# Reading the interface between a nanobody and HPr

The target is the phosphocarrier protein HPr from Fibrobacterota.

Target sequence: MITKIFTVSNKLGIHARPAGMIVDITGQAKSDVSIVFEGSKANAKSILNVMMLAIPAGSEVKFEIDGDDEELVVQQLEKLFDDHFNEEPC

Starting nanobody, numbered sequentially along its chain: QLQLVESGGGLVQPGGSLRLSCEASGFTFSNSQHGWYRQAPGKQRELVANITSEGKTIYADSVKGRFTISRDNAKNTVYLQMNSLRPEDTAIYYCKKVIPYSDGSWPFYWGKGTPVTVSS

Here is the predicted structure of the unmutated complex.
């Protein structure tokens, strides 16, 4: 299992578009993927679950990734966060 | 004042049923998403059921087929019907309301929690 913390650096936070980009990665993963924000954990393979966390810009968010492809999944998520979801950074 | 009040928790035997309610009051916006979370002793709080303003639902794998989330917008109330309860369902259950505004702000509100114990 890999645990990785990312910072949400795009100006609008994890609204529907970034949530969809996350699920494009996690939905194809063989690994179990959980997303954790402010002590609340949800399955990160559902866009509705990711959106329900209501993660704002500037937040730290944790992913817990457990499975055969966990290293690939974390690399894909890292790039997505580093690129600010291809949105204007804050 | 915006308030979420859960009710319907209690002690129940394995295999039993409970219906939780979450009544929302004091808010001026009705197009919201709701979720039920639970936190077992010594564990992280987890999302178990989620419902959109349009009624689309998502469940955690651990509760699929046993739990049903529903909403009654006229009563500003969200329900969680819990059937075939197991000892591992023992937790404090919290409801959460999320209001997505178009400006990217997403205020959310937590209820106080209602305890559920499943034990013989």
């Amino acid at each position: 299992m890999i645990t990785k913390i990312f910072t949400v650096s795009n100006k609008l936070g994890i609204h529907a578009r970034p949530a969809g980009m996350i699920v494009d990665i996690t939905g194809q993963a063989k690994s179990d993927v959980s997303i954790v924000f402010e002590g609340s954990k949800a399955n990160a393979k559902s866009i509705l679950n990711v959106m329900m966390l209501a993660i704002p810009a500037g937040s730290e968010v944790k992913f817990e990734i457990d499975g055969d492809d966990e290293e690939l999944v974390v690399q894909q998520l890292e790039k997505l966060f580093d690129d600010h979801f291809n949105e204007e950074p804050c | 004042q915006l308030q979420l009040v859960e009710s319907g928790g209690g002690l129940v035997q394995p295999g039993g049923s409970l219906r939780l309610s979450c009544e929302a009051s004091g808010f001026t916006f009705s197009n919201s998403q709701h979720g039920w979370y639970r936190q077992a002793p010594g564990k992280q709080r987890e999302l178990v059921a989620n419902i959109t303003s349009e009624g689309k639902t998502i469940y955690a794998d651990s509760v699929k087929g046993r739990f049903t989330i529903s909403r009654d917008n006229a009563k500003n109330t969200v329900y969680l019907q819990m059937n075939s309860l197991r000892p591992e369902d023992t937790a404090i259950y919290y409801c959460k309301k999320v209001i997505p505004y178009s400006d990217g702000s997403w205020p959310f509100y937590w209820g106080k929690g209602t305890p559920v114990t499943v034990s013989s």

All structures and binding effects described here are computed predictions, and none has been measured.

## The CDR loops around HPr Leu48 and Met52

Q: Trial 1 makes H34I/K96A in the starting binder. His34 in CDR1 grazes HPr Met52, while Lys96 in CDR3 lies against that methionine and hydrogen-bonds to the backbone of HPr Met52 and Leu53. Does this variant improve predicted binding?

A: No, it is a regression. The variant cannot be placed reliably on the target. Alanine cannot make the lysine's hydrogen bonds, a plausible cause, although either mutation could contribute.

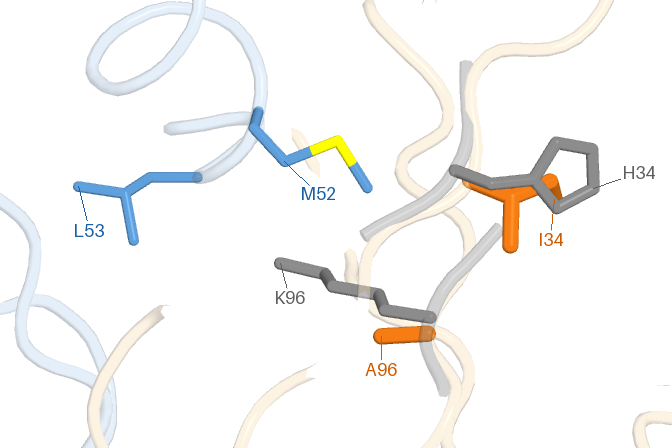
H34I/K96A laid onto the earlier pose, with old side chains gray, new ones orange, and HPr Met52 and Leu53 blue. Dashes in these pictures mark polar contacts in a single prediction; the discussion ignores those that don't recur across predictions.

Q: Trial 2 is T52I/F108W. Thr52 in CDR2 rests on HPr Leu48, and Phe108 in CDR3 brushes HPr Glu38 and Ala54. Might you tell me whether this makes a weaker binder?

A: Yes, it is predicted to be weaker, so the start remains the running best. No dependable binding arrangement emerges. Both replacements add bulk and may crowd the interface, but their effects cannot be separated.

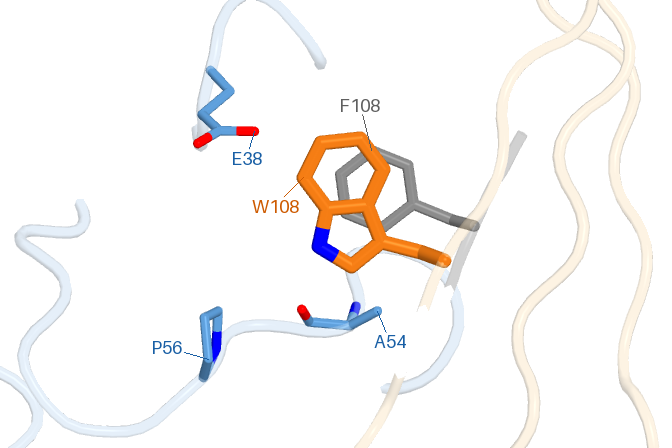
F108W beside HPr Glu38, Ala54 and Pro56.

Q: Trial 3 changes only binder Thr52, the neighbour of HPr Leu48. Hypothetically, would T52N make binding worse or better?

A: Better, by prediction, and T52N is carried forward. Binder Asn52 rests on the same leucine, so the contacts do not explain the gain.

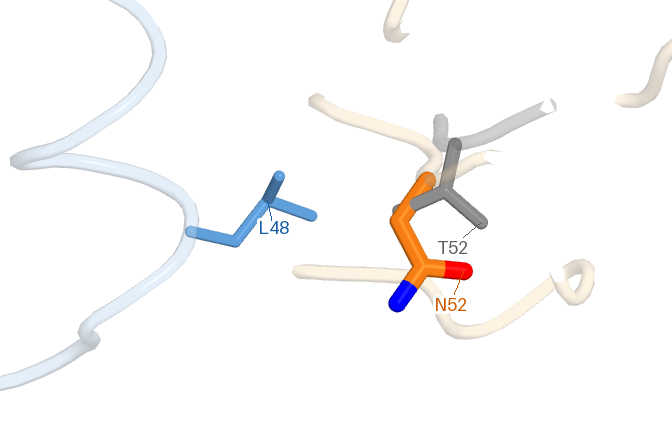
T52N next to HPr Leu48.

Q: Trial 4 alters CDR3, where Lys96 bonds to the backbone of HPr Met52 and Trp106 lies across HPr His15, Met51 and Ala54. State whether K96A/W106V is favourable or unfavourable for binding.

A: Strongly unfavourable in the prediction. The binder's position becomes uncertain. Shortening both side chains probably removes hydrogen bonding and buried surface together.

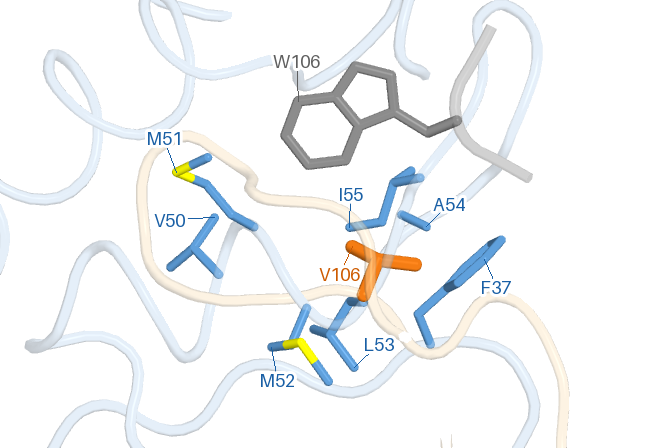
W106V laid onto the earlier pose, near HPr Met51, Met52 and Ala54.

Q: Trial 5 is N50M/V98L. Asn50 in CDR2 touches HPr Leu48 and Met52 and hydrogen-bonds to HPr Asn49, while Val98 in CDR3 meets HPr Met52. Does this variant represent an improvement?

A: No, a large predicted regression. The modelled complex is too uncertain to yield contacts. Methionine would give up the amide's hydrogen bond, and leucine may be too large for the valine's place, but neither is tested alone.

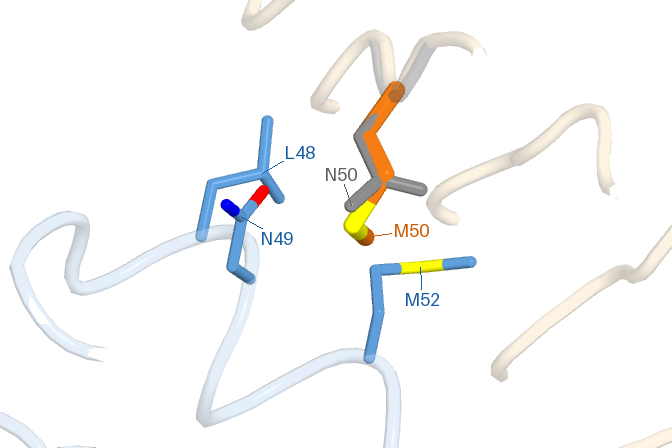
N50M laid onto the earlier pose, with HPr Leu48, Asn49 and Met52.

Q: Trial 6 makes K96A by itself, removing the binder lysine that leans on HPr Met52 and bonds to its backbone. Could you tell me whether this weakens binding?

A: Yes, the binder is expected to be far weaker. Again it finds no well-defined placement. This isolates Lys96, whose amine probably anchors a backbone carbonyl while its hydrocarbon stem covers the methionine. Its loss may also account for much of trials 1 and 4.

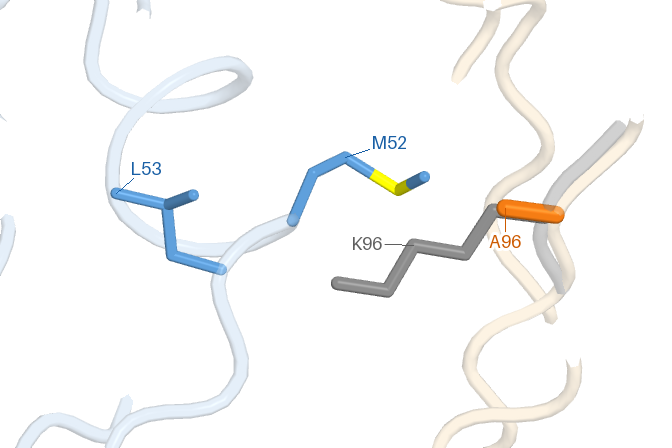
K96A laid onto the earlier pose, beside HPr Met52 and Leu53.

## CDR1 and CDR2 along HPr Ser46 to Met52

Q: Trial 7 concerns Ile58 in CDR2, which sits against HPr Ser46 and Leu48. Would I58N make binding worse or better?

A: Better in the prediction, so I58N joins T52N in the running best. Binder Asn58 keeps the leucine contact and adds a hydrogen bond to HPr Asn49. Binder Gln33 now bonds to the backbone of HPr Leu48, and both it and framework Tyr37 reach HPr Met52. An amide seems to suit this partly polar edge and may help the binder seat more closely.

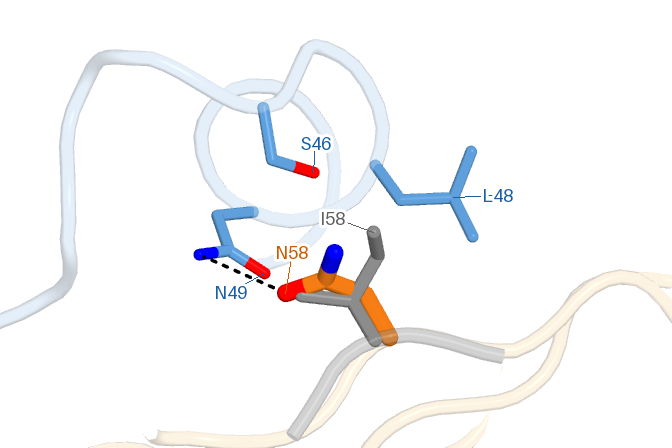
I58N with HPr Ser46, Leu48 and Asn49.

Q: Trial 8 replaces the binder's new Asn58, which touches HPr Leu48 and bonds to HPr Asn49. State whether N58L is favourable or unfavourable.

A: Very unfavourable for computed binding. No trustworthy complex results. Leucine is close to asparagine in shape, but its side chain cannot hydrogen-bond. Since isoleucine also trails asparagine, polarity is probably what this position rewards.

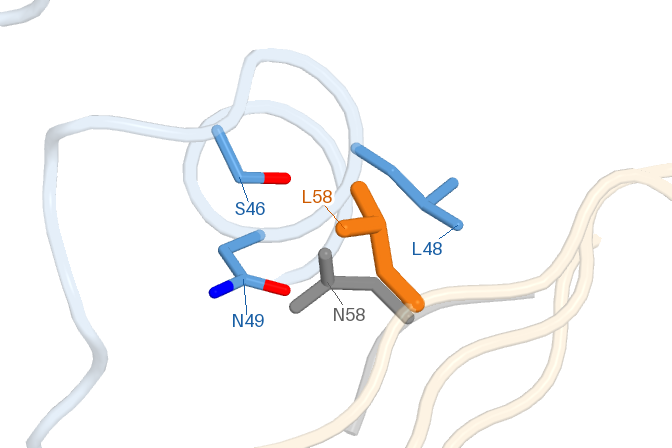
N58L with HPr Ser46, Leu48 and Asn49.

Q: Trial 9 shortens Gln33 in CDR1, which bonds to the backbone of HPr Leu48 and contacts HPr Met52. Does Q33N improve binding?

A: No, a regression is predicted. Binder Asn33 touches HPr Leu48 but makes neither of the glutamine's interactions. Framework Tyr37 and Leu47 also leave HPr Met52, and framework Gln44 leaves HPr Val36. The shorter side chain apparently lacks the reach needed here.

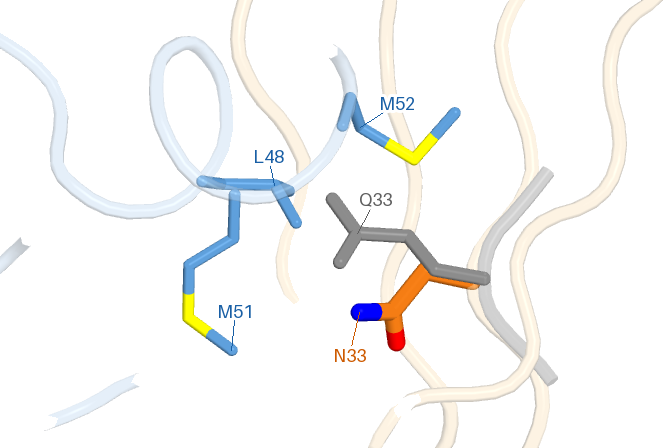
Q33N near HPr Leu48, Met51 and Met52.

## CDR3 beside HPr His15 and Ala54

Q: Trial 10 is W106F, at the binder tryptophan that spans HPr His15, Met51 and Ala54. I wonder whether this makes a weaker binder?

A: Yes, much weaker by prediction. Binder Phe106 touches HPr Gly13, Ile14, His15, Ala54, Ile55 and Pro56, but no longer Met51. Binder Gln33 loses its backbone bond, and both it and binder Tyr37 lose HPr Met52. The ring may settle in a different spot and draw the binder off the methionines, so a longer list of neighbours need not mean a better fit.

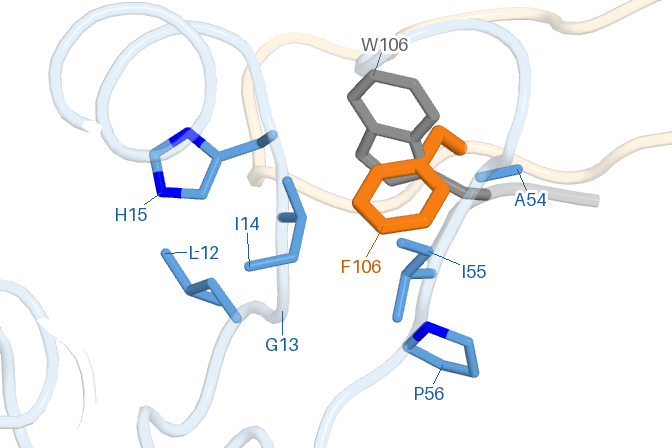
W106F among HPr Leu12 to His15 and Ala54 to Pro56.

Q: Trial 11 pairs Thr57 in CDR2, which only skims HPr Leu48, with binder Trp106, still on HPr His15, Met51 and Ala54. Hypothetically, would T57K/W106V make binding worse or better?

A: Far worse, as modelled. Binder Lys57 finds no lasting partner, binder Val106 retains only HPr Ala54, and framework Gln44 loses HPr Val36. Giving up the tryptophan's other contacts without replacement is a likely cost, although the added charge may also matter.

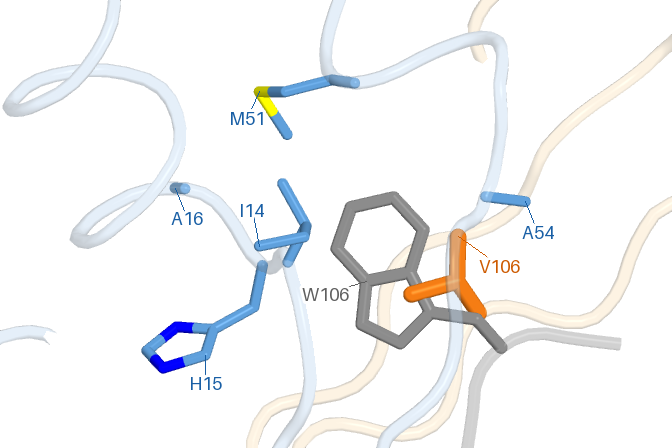
W106V with HPr His15, Met51 and Ala54.

Q: Trial 12 changes Pro100 in CDR3, which has no consistent target contact, and nearby Gly104, which just reaches HPr Leu12. State whether P100I/G104N is favourable or unfavourable.

A: Favourable for predicted binding, and both mutations enter the running best. Binder Ile100 still has no regular partner, and binder Asn104 only brushes HPr Leu12 and His15. These contacts explain little, though replacing proline and glycine could alter the loop's preferred shape.

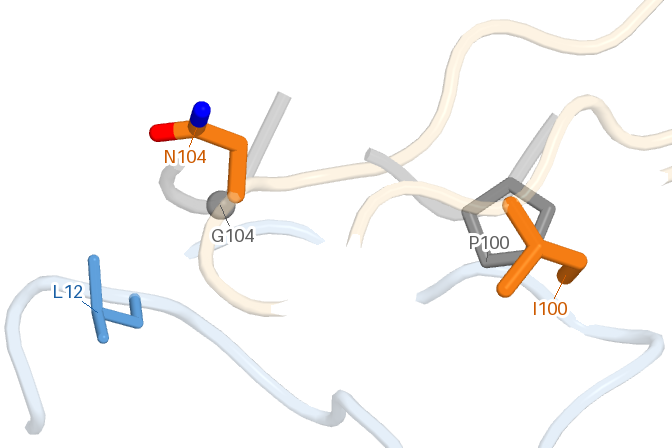
P100I/G104N with HPr Leu12.

Q: Trial 13 is Q33I/W106L. Binder Gln33 bonds to the backbone of HPr Leu48 and touches HPr Met52, while binder Trp106 covers HPr His15, Met51 and Ala54. Is this variant an improvement?

A: Yes, a predicted improvement, and it becomes the running best. Binder Ile33 nestles against HPr Leu48, Met51 and Met52. Binder Leu106 keeps only HPr Ala54, but in the same loop Ile100 now reaches HPr Met51 and Asn104 hydrogen-bonds to HPr His15. In CDR2, Asn50 and Asn58 lose HPr Leu48, and the latter also loses its bond to HPr Asn49.

Other residues appear to take over the tryptophan's partners, which could explain why a smaller side chain is tolerated here but not in trials 10 and 11. Neither mutation can be credited alone.

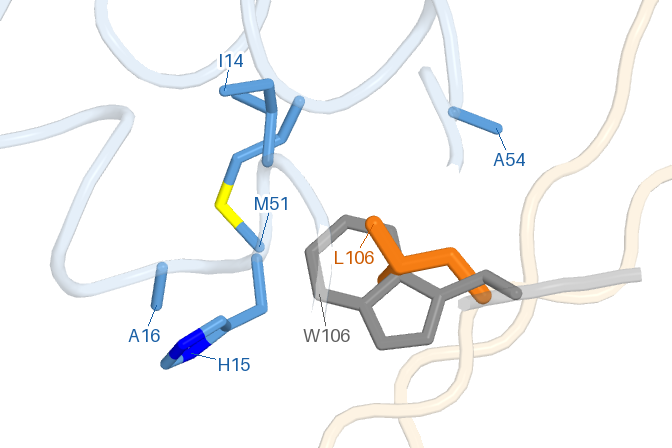
W106L with HPr His15, Met51 and Ala54.

Q: Trial 14 is K96Y/N104Y. Binder Lys96 contacts HPr Met52 and bonds to its backbone, and binder Asn104 both touches and bonds to HPr His15. Might this make the binder weaker?

A: Yes, it is predicted to be far weaker. Its placement on HPr is unresolved. Bulky rings probably cannot reproduce the geometry of those hydrogen bonds, though the share of each mutation is unknown.

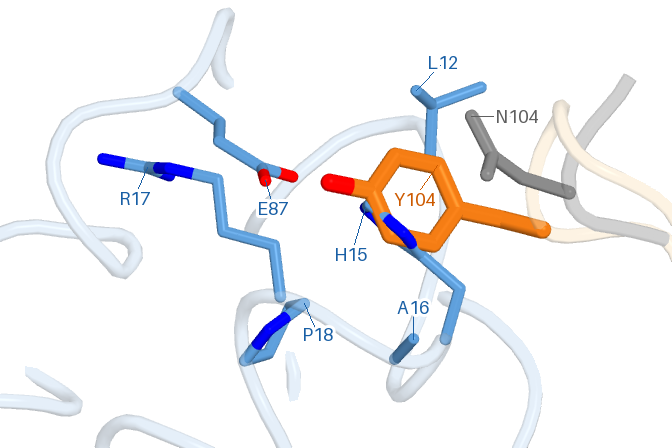
N104Y laid onto the earlier pose, near HPr Leu12, His15 and Arg17.

## CDR1 and its surroundings

Q: Trial 15 changes binder Ile33, which meets HPr Leu48, Met51 and Met52, and binder Val98, which also meets HPr Met52. Would I33M/V98W make binding worse or better?

A: Much worse in the prediction. No convincing bound arrangement appears. Both replacements are hydrophobic, so shape is the likelier problem. As in trial 5, position 98 grows, but in both cases a second mutation clouds the cause.

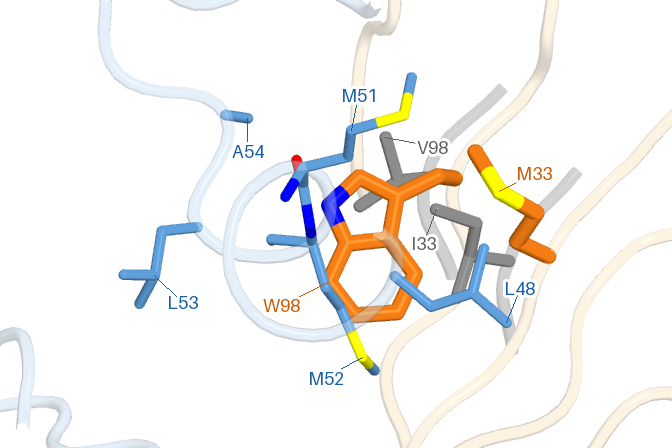
I33M/V98W laid onto the earlier pose, with HPr Leu48, Met51, Met52 and Ala54.

Q: Trial 16 changes binder Ile33 alone, in its place against HPr Leu48, Met51 and Met52. State whether I33D is favourable or unfavourable.

A: Highly unfavourable for modelled binding. Binder Asp33 only grazes HPr Met52, and binder Ile100 loses HPr Met51. Gains elsewhere do not compensate: binder Asn50 regains HPr Leu48, binder Asn58 bonds again to HPr Asn49, and binder Val98 reaches HPr Ala54. A short, charged side chain probably pays too much to shed water against this greasy patch.

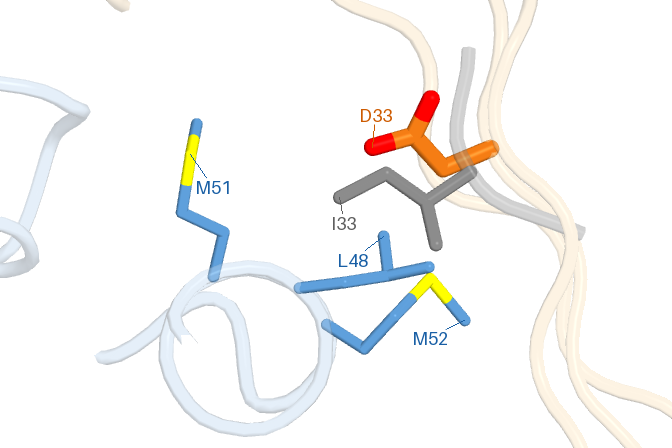
I33D facing HPr Leu48, Met51 and Met52.

Q: Trial 17 concerns Phe29 in CDR1, which makes no sustained contact with HPr. Does F29I improve binding?

A: No; predicted binding is about the same, and the running best is unchanged. Binder Ile29 also stays clear of the target, which probably explains the indifference.

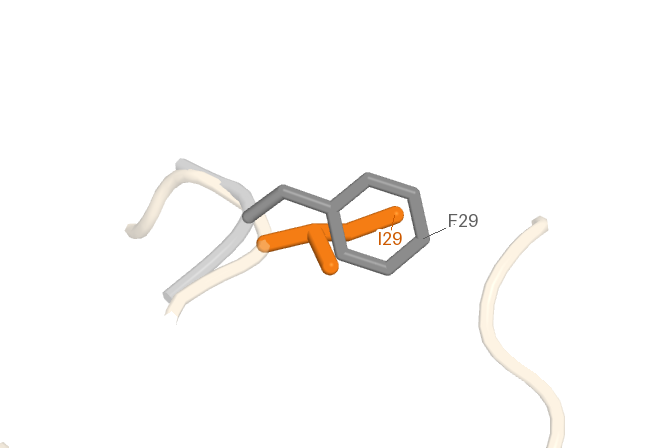
F29I, with no HPr residue close enough to be drawn.

## The whole interface

The best design overall comes from trial 13 and carries Q33I/T52N/I58N/P100I/G104N/W106L. It is predicted to bind far better than the start, and its interface is modelled with confidence.

Final sequence: QLQLVESGGGLVQPGGSLRLSCEASGFTFSNSIHGWYRQAPGKQRELVANINSEGKTNYADSVKGRFTISRDNAKNTVYLQMNSLRPEDTAIYYCKKVIIYSDNSLPFYWGKGTPVTVSS

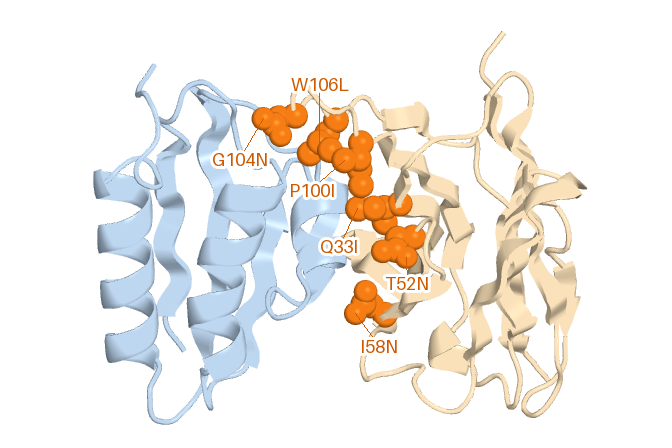
The final complex, with HPr pale blue, the binder pale orange, and side chains that differ from the start as orange spheres.

The predictions favour a binder that surrounds HPr Leu48, Met51 and Met52 with moderately sized hydrophobic side chains, here binder Ile33, Val98 and Ile100, helped by framework Tyr37 and Leu47. Binder Leu106 and Phe108 cover HPr Ala54. Framework Arg45 and Leu47 also make backbone hydrogen bonds to the HPr strand at Lys41, although no trial tests them.

Around this patch, the predictions favour well-placed polar groups. The clearest cases are binder Lys96, bonded to the backbone of HPr Met52, and binder Asn58, which bonds to HPr Ser46 in the final model. Binder Asn50 and Asn104 bond to HPr Asn49 and His15 respectively, though neither is tested alone, and asparagine outranks threonine at binder position 52.

The predictions argue against removing binder Lys96, making position 58 hydrophobic, or putting a short polar or acidic residue at 33. More tentatively, they disfavour extra bulk at 98, and a smaller residue at 106 unless other side chains cover HPr His15 and Met51.